Target, a putative reductase from Pseudomonadota: MNIILYGINNCDSVKKARQWLAAQAIEHQFIDFKKQAPDENLIRQWLEQIELAQVLNKRSSTWRGLSIEEQAQAETTSGAIALMMQYPNLIKRPLLQHAGGIALGFDAALYTQLFCE

Starting antibody Fv, numbered sequentially along each chain: VH: EVQLQESGPSLVKPSQTLSLTCSVTGDLVILSYWSWIRKFPGNKLEYMGYIDSKGSTYYHPSLKSRISITRDTSKNQYYLQLNSVTTEDTATYYCARRPLRYWGQGTSVTVSS VL: DIVLTQSPATLSVTPGDSVSLSCRASQSVSDGLHWYQQKSHESPRLLIKYASELASGIPSRFSGSGSGTDFTLSINSVETEDFGMYFCQQSRTWLYTFGGGTKLEIK

Here is the predicted structure of the unmutated complex.
């Protein structure tokens, strides 16, 4: 089982997700968007399983800091992907990729249901 | 591989409630957005609504007063209820995941006396 | 609601012909337009997503073009398995809408 957690290392919810996984002895690969920004193919792969509205974090300070023209760019799929590549802080985090699909954000009850059944 | 399968009655009498089940394998209902779509005689498709990963529901305005979409994450199923059906609700009903890549096989429902 | 109008309603062709199917939206859907094939007694099959992106497992004889309000599905050298119904669908809004369909039938 290949478990990949994406996010930003110092984000509170990402830290909680990593601590939860470690406490359960669940091995995972962590990918820090600050060190390895996602490419277009990866984001399009995510979007085959989840909708753009789920992954694009319009509640972030990064989104609020975008110009009106940049925010309008996100109205197309291609534009939203380009923005998330340029500003990875726009990506809802953590993003957990595992054999059963993709989970967005950290929720201990959800993680328990995914891994501990 | 994600698979969806509709089940339920093929014949419903006018004024009754149509109840359908979508059984999902290869994905978890709690993680994705799940739709009901119907195809009328004459090949017209109507998006009826969906339930999101948080359990919130979104319904076509013309159906809002009589539609309910629910889920049971422990059974990995989601459901359609359509109240007070008429012959105009005769259609093939599909369950599908958003984005609409994966569809069920469809179930034909006739509303007739 | 965003209305999608497909034309022609029916297209009769011989295998080997190349064809184009049209979908027009009542207002701009940007690139949020998708194409499906539905054969008799089968569920819809995704062919093209986001106007021009070929879906996984779909033969390269299928292609899509357009943006905004005018979209085209092209089939280069129609094969016998291609006969059936073709629908466009918009995802610009959460309330997805579908075109009325084009029937591709053998001449």
């Amino acid at each position: 089982m290949n478990i990949i957690l994406y996010g930003i290392n110092n984000c509170d919810s990402v830290k909680k997700a990593r601590q939860w996984l470690a406490a359960q002895a669940i091995e995972h690969q962590f990918i820090d968007f600050k060190k390895q920004a996602p490419d277009e193919n990866l984001i399009r792969q995510w979007l085959e399983q989840i909708e753009l509205a789920q992954v694009l974090n319009k509640r972030s300070s990064t989104w609020r800091g975008l110009s009106i023209e940049e925010q309008a760019q996100a109205e197309t799929t291609s534009g939203a992907i380009a923005l998330m590549m340029q500003y990875p802080n726009l990506i809802k985090r953590p993003l957990l990729q595992h054999a059963g699909g993709i989970a967005l954000g950290f929720d201990a009850a959800l993680y328990t249901q995914l891994f501990c059944e | 591989e994600v698979q969806l399968q509709e089940s339920g009655p093929s014949l419903v009498k006018p004024s009754q409630t149509l109840s359908l089940t979508c059984s999902v394998t290869g994905d978890l209902v709690i993680l994705s957005y799940w739709s009901w779509i119907r195809k009328f005689p004459g090949n017209k498709l109507e998006y009826m609504g969906y339930i999101d990963s948080k359990g919130s529901t979104y319904y076509h305005p013309s159906l809002k007063s009589r539609i309910s979409i629910t889920r049971d994450t422990s059974k990995n199923q989601y459901y359609l209820q359509l109240n007070s059906v008429t012959t105009e609700d005769t259609a093939t009903y599909y369950c599908a995941r958003r984005p609409l890549r994966y569809w069920g096989q469809g179930t034909s429902v006739t509303v007739s006396s | 609601d965003i209305v999608l109008t497909q034309s022609p309603a029916t297209l009769s062709v011989t295998p080997g012909d190349s064809v184009s199917l049209s979908c027009r939206a009542s207002q701009s859907v940007s690139d949020g337009l998708h194409w499906y094939q539905q054969k008799s007694h089968e569920s819809p099959r995704l062919l093209i997503k986001y106007a021009s992106e070929l879906a996984s497992g779909i033969p390269s004889r299928f292609s899509g073009s357009g943006s905004g309000t005018d979209f085209t599905l092209s089939i280069n050298s129609v094969e016998t398995e291609d006969f059936g119904m073709y629908f466009c669908q918009q995802s610009r809004t959460w309330l997805y809408t579908f075109g009325g369909g084009t029937k591709l039938e053998i001449k």

All structures and binding outcomes here come from computational prediction, not measurement.

## Variant 1

The variant with heavy S to T at position 32 and R to Q at position 97 is predicted to bind far worse than the starting design. Heavy S32 (CDR-H1) originally grazes target Q49, while heavy R97 (CDR-H3) hydrogen-bonds to the backbone of target E48. The variant cannot be placed reliably on the target, so its contacts offer no explanation. Neither swap is kept.

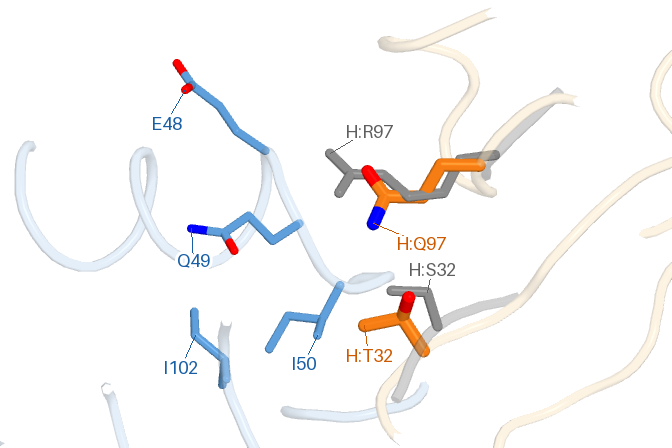
Heavy R to Q at 97 and S to T at 32 near target E48, Q49, I50 and I102, with old side chains gray, new ones orange and target residues blue. Each close-up shows one of several predicted models, with close polar atoms joined by dashes; the text counts only contacts that most of the models share.

## Variant 2

Given light R to H at position 92, the model expects essentially unaltered binding. Light R92 (CDR-L3) forms a salt bridge and a backbone hydrogen bond with target E75, whereas the shorter, mostly neutral histidine makes no lasting contact. Light E53 gains some packing against target R44. The salt bridge appears dispensable, but the swap offers no advantage and is not kept.

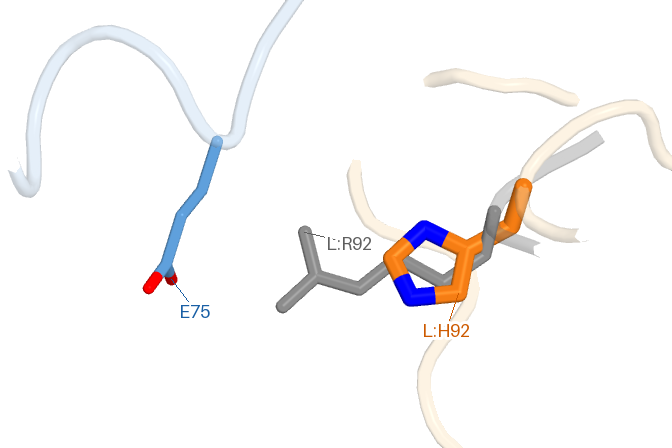
Light R to H at 92, with target E75.

## Variant 3

With heavy L to Y at position 31 and Y to Q at position 33, predicted binding drops steeply. In the starting design these CDR-H1 residues meet different surfaces: heavy L31 lies against target G101, I102, A103, L110 and L114, and heavy Y33 against target Q54. The variant has no reliable modelled placement. A bulky, hydroxyl-bearing ring may suit that nonpolar patch poorly, though neither swap is isolated. Both are discarded.

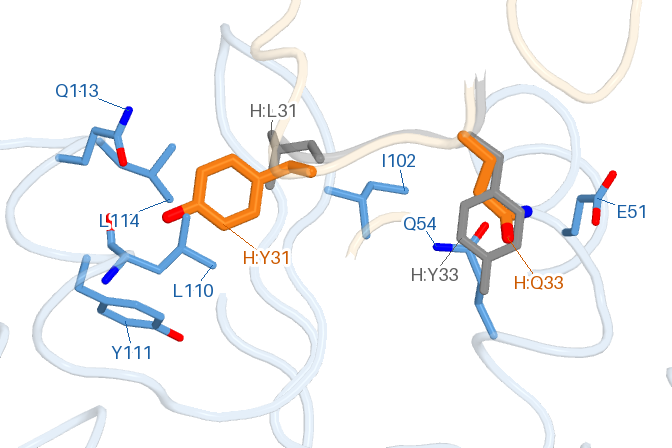
Heavy L to Y at 31 and Y to Q at 33, overlaid on the earlier pose near target Q54, I102, L110 and L114.

## Variant 4

In the variant with heavy L to I at position 31 and Y to S at position 33, the predicted interaction is roughly preserved. Heavy I31 retains the helical target residues L110 and L114 but leaves the target's G101–A103 strand, and heavy S33 loses target Q54. Added packing, of heavy L28 against target L114 and light K49 against target E48, may compensate. The starting design remains the best design so far.

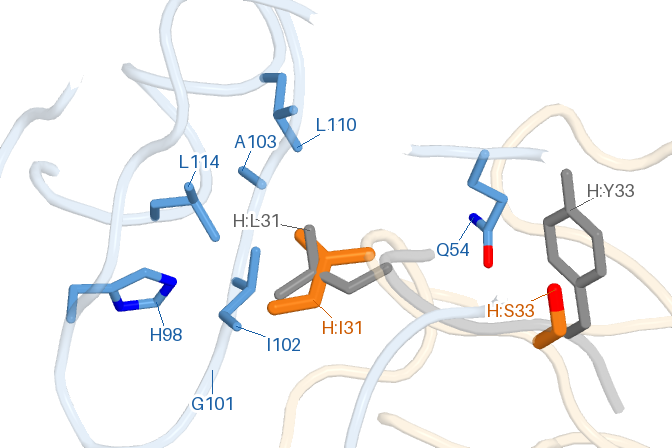
Heavy L to I at 31 and Y to S at 33, with target Q54, A103, L110 and L114.

## Variant 5

The variant with light S to V at position 30 and K to R at position 49 is predicted to bind far better. In CDR-L1, light V30 rests against target T76, which serine only brushed. In the framework, light R49 keeps the salt bridge to target E48, adds packing there and hydrogen-bonds to the backbone of target R44, as arginine's longer reach and extra donors allow. Heavy R101 also pairs with target E48, and heavy L28 gains packing and a backbone hydrogen bond at target G100. Their separate contributions are unknown, and both swaps are carried forward.

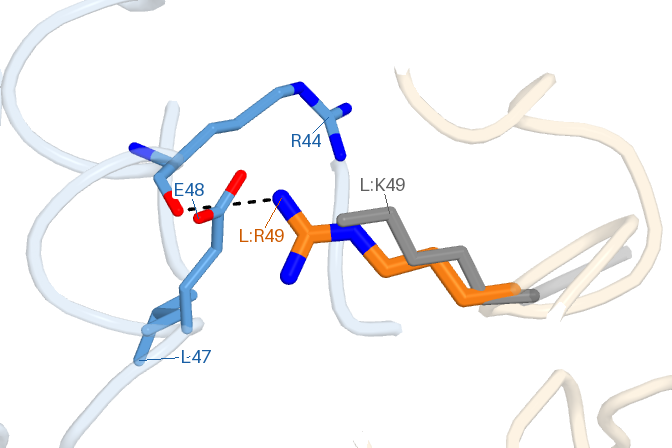
Light K to R at 49, with target R44, L47 and E48.

## Variant 6

Given heavy Y to E at position 33 and R to M at position 101, the model expects diminished binding relative to variant 5. Heavy E33 only skims target Q54 and brings a negative charge near target E51. Heavy M101 (CDR-H3) touches target E48 but cannot replace the salt bridge, and heavy P99 loses target E51. Both swaps plausibly worsen the charge match with this acidic surface, and neither is kept.

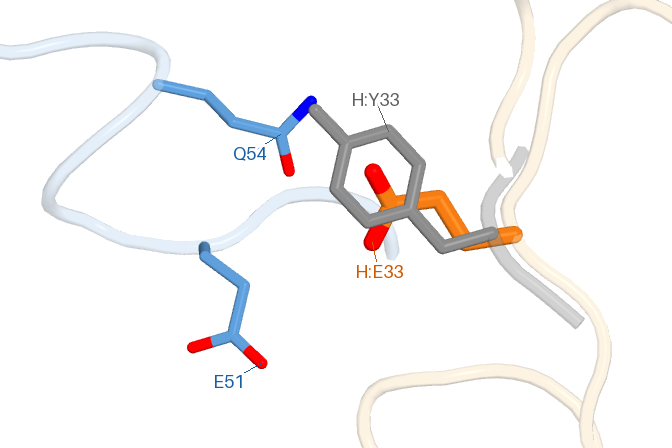
Heavy Y to E at 33, with target E51 and Q54.

## Variant 7

With heavy L to I at position 31 and light R to K at position 49, predicted binding falls sharply. Heavy I31 gains target I102 but loses G100 and L110. Light K49 retains only the salt bridge to target E48, and heavy L28 and R97 lose their hydrogen bonds to the target backbone. Since isoleucine was tolerated in variant 4, the return to lysine is suspect, although isoleucine sits differently here. Variant 5 stands.

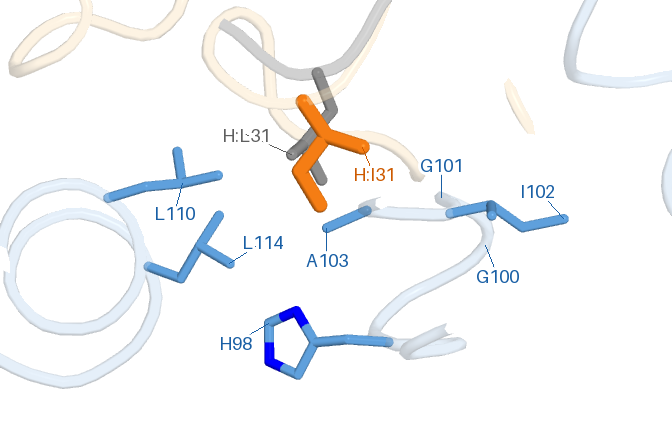
Heavy L to I at 31, with target G100, I102, L110 and L114.

## Variant 8

In the variant with heavy Y to N at position 33 and light Y to Q at position 50, the predicted interaction is weakened. Each amide adds a hydrogen bond to its tyrosine's former partner: heavy N33 to target Q54, and light Q50 (CDR-L2) to target T77. However, heavy L28 and light R49 lose their bonds to the target backbone, and light D31 leaves target T77. The new bonds apparently do not offset these losses, and both tyrosines stay.

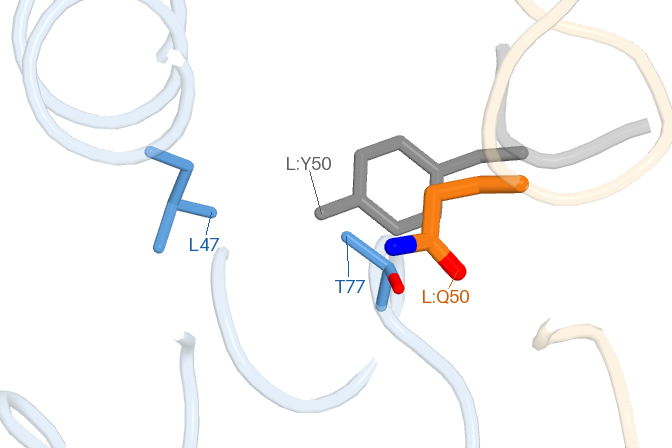
Light Y to Q at 50, with target L47 and T77.

## Variant 9

The variant with light Y to E at position 50 and E to D at position 53 is predicted to bind much worse. Light E50 still meets target T77, but light D53 (CDR-L2), one methylene shorter than glutamate, loses the salt bridge to target R44. Heavy L28 also separates from target G100, and light D31 from target T77. Reach seems to matter as well as charge at light 53, though the lost ring may contribute. Neither swap is kept.

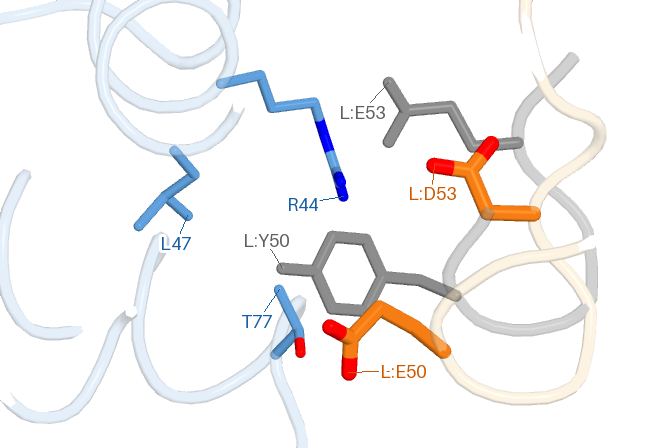
Light Y to E at 50 and E to D at 53, with target R44, L47 and T77.

## Variant 10

Given heavy P to Y at position 99 and light E to D at position 53, the model expects greatly diminished binding. Before the swaps, heavy P99 (CDR-H3) sits against target Q49, I50 and E51, and light E53 pairs with target R44. The variant's placement is too uncertain to assign contacts. Tyrosine could crowd the site or alter the CDR loop, but aspartate also accompanied the decline in variant 9. Both are discarded.

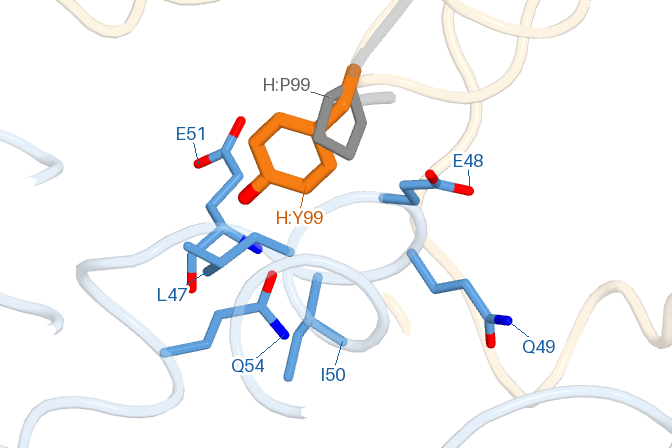
Heavy P to Y at 99, overlaid on the earlier pose near target E48, Q49, I50 and E51.

## Variant 11

With heavy L to E at position 28 alone, predicted binding drops markedly. This CDR-H1 residue keeps its packing and backbone hydrogen bond with target G100, and heavy T73 gains a hydrogen bond to target Q113, so the contacts do not explain the decline. One possibility is the cost of placing a charge near hydrophobic target L114. Variant 5 remains the best design so far.

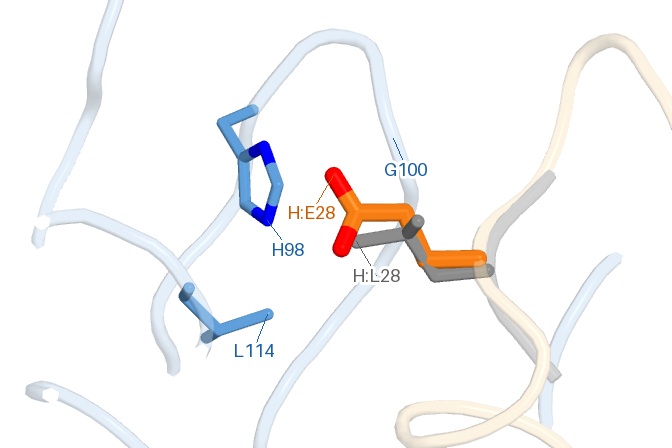
Heavy L to E at 28, with target H98, G100 and L114.

## Variant 12

In the variant with heavy I to F at position 30 and Y to R at position 33, the predicted interaction is greatly weakened. Heavy F30 (CDR-H1) adds target L114 to isoleucine's contacts with target L110 and Q113. Heavy R33 adds a salt bridge to target E51 and a hydrogen bond to target Q54. Heavy L31, however, loses target L110, so the larger neighbours may disturb its fit despite their own gains. Neither swap is kept.

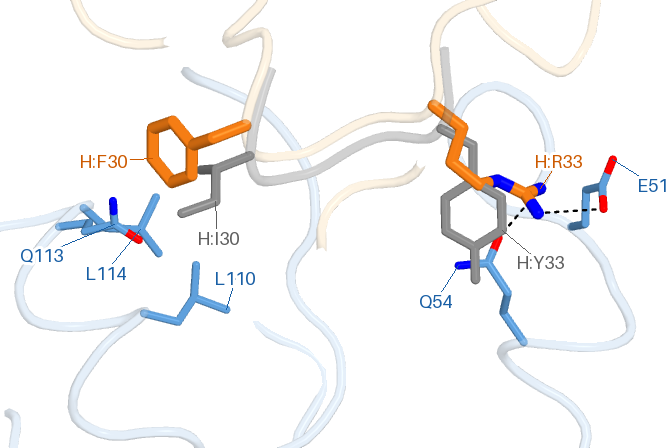
Heavy I to F at 30 and Y to R at 33, with target E51, Q54, L110, Q113 and L114.

## Variant 13

The variant with heavy L to W at position 28 is predicted to bind better. Heavy W28 trades leucine's contacts at target G100 for packing against target H98, A99 and L114, and hydrogen-bonds to the backbone of target H98 and A99. Heavy L31 gains target I102 and heavy T73 bonds to target Q113, while heavy R97 releases target E48. A broad, uncharged ring seems to suit this surface, where glutamate did not. This becomes the best design so far.

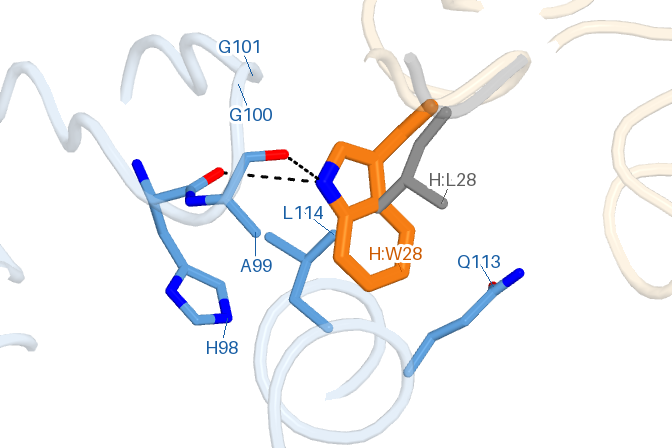
Heavy L to W at 28, with target H98, A99, G100 and L114.

## Variant 14

Given heavy D to N at position 27 and light Y to F at position 96, the model expects improved binding over variant 13. Heavy N27 (CDR-H1) hydrogen-bonds to the backbone of target G100, whereas aspartate bonded to target Q49. Heavy W28 exchanges its bonds to target H98 and A99 for packing and a backbone bond at target G100, which heavy L31 also meets. Light F96 (CDR-L3) lacks the hydroxyl that bonded to target E51. The closer fit around target G100 may explain the gain, but neither swap is isolated. Both are carried forward.

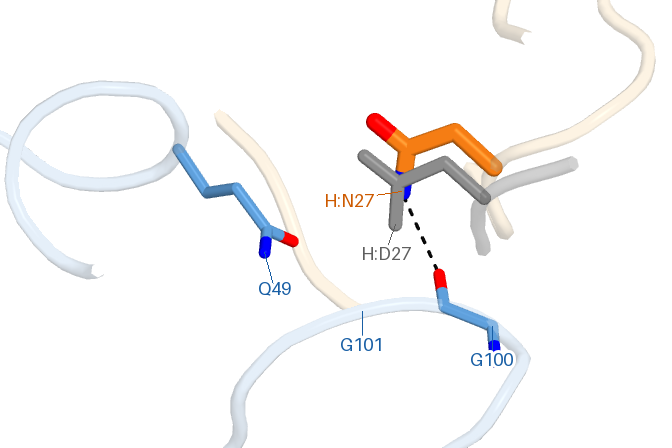
Heavy D to N at 27, with target Q49, G100 and G101.

## Variant 15

With heavy N to Y at position 27 and L to M at position 31, predicted binding falls far below that of variant 14. Heavy Y27 gives up the bond to target G100, instead bonding to target Q49 and the I102 backbone and adding packing nearby. Heavy M31 gains target H98 and I102 but loses L110. Wider contact with the strands apparently does not repay these losses, and both swaps are discarded.

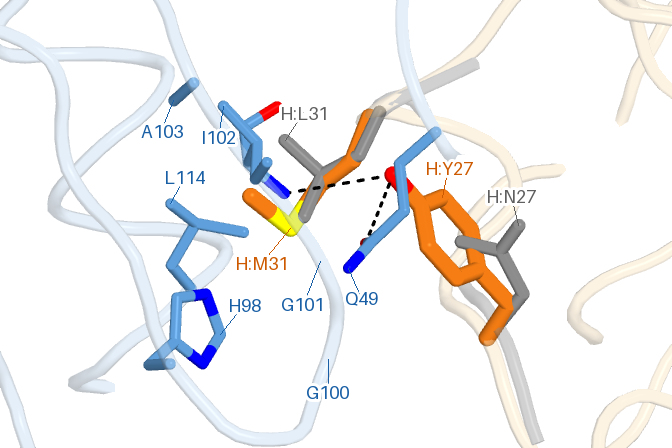
Heavy L to M at 31 and N to Y at 27, with target Q49, H98, G100, I102 and L114.

## Variant 16

In the variant with heavy R to N at position 98 and light V to A at position 30, the predicted interaction is weakened. Heavy N98 (CDR-H3) loses the salt bridge and packing with target E51. Light A30 only grazes target E75, whereas valine covered target E75 and T76. Light R49 also loses its salt bridge to target E48. Reduced charge pairing and packing could each contribute, and neither swap is kept.

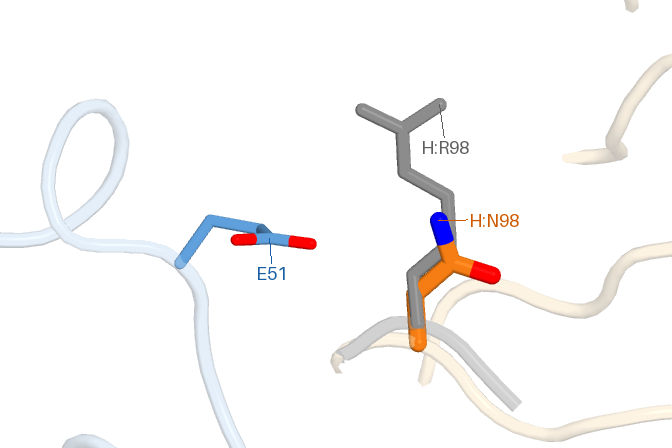
Heavy R to N at 98, with target E51.

## Variant 17

The variant with heavy L to F at position 31 and light R to N at position 92 is predicted to bind far worse. Like methionine, heavy F31 gains target H98 and I102 and loses L110. Light N92 loses target E75, and light D31 leaves target T77. Because the salt bridge to target E75 was dispensable in variant 2, phenylalanine is the likelier cause, though it is not tested alone. Both swaps are discarded.

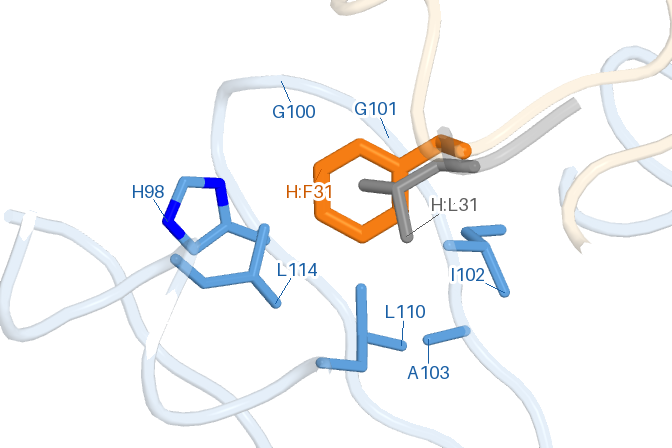
Heavy L to F at 31, with target H98, I102, L110 and L114.

## Final design

Variant 14 is the best overall, with a confidently modelled interface and far better predicted binding than the start. It carries heavy N27 and W28 and light V30, R49 and F96.

Final sequence: VH: EVQLQESGPSLVKPSQTLSLTCSVTGNWVILSYWSWIRKFPGNKLEYMGYIDSKGSTYYHPSLKSRISITRDTSKNQYYLQLNSVTTEDTATYYCARRPLRYWGQGTSVTVSS VL: DIVLTQSPATLSVTPGDSVSLSCRASQSVVDGLHWYQQKSHESPRLLIRYASELASGIPSRFSGSGSGTDFTLSINSVETEDFGMYFCQQSRTWLFTFGGGTKLEIK

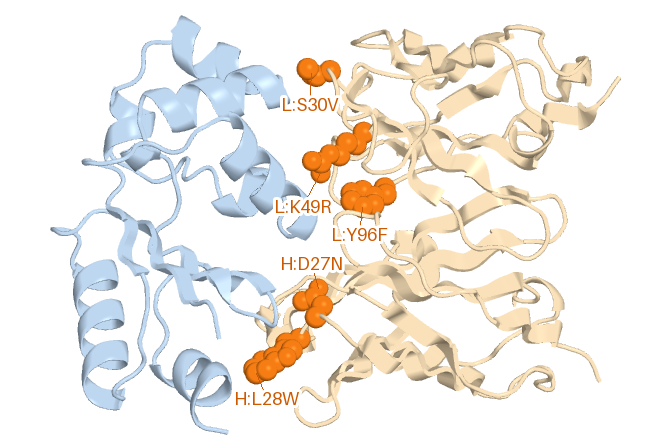
The final complex, with the target pale blue, the binder pale orange and side chains that differ from the start as orange spheres.

## What the predictions favor

Around target H98, G100, L110 and L114, the predictions favor tryptophan at heavy 28, the only gain traced to a single swap, and disfavor glutamate there. They also favor a small amide at heavy 27 and compact aliphatic side chains at heavy 30 and 31. Leucine at heavy 31 spans strand and helix, and every variant in which this position visibly loses target L110 fares far worse.

Across target E48 and E51, they favor arginines at light 49 and heavy 97, 98 and 101, with proline at heavy 99. Target R44 is best matched by glutamate at light 53, and target E75–T77 by valine at light 30 and tyrosine at light 50. These preferences rest on paired swaps and are less certain. The salt bridge from light 92 and the hydrogen bond from light 96 appear optional.

The predictions argue against shortening or neutralizing the charged partners of target R44, E48 and E51, placing an acid at heavy 33, and enlarging heavy 30 or 31. Extra contacts tend not to help when they come at the expense of those with target G100 or L110.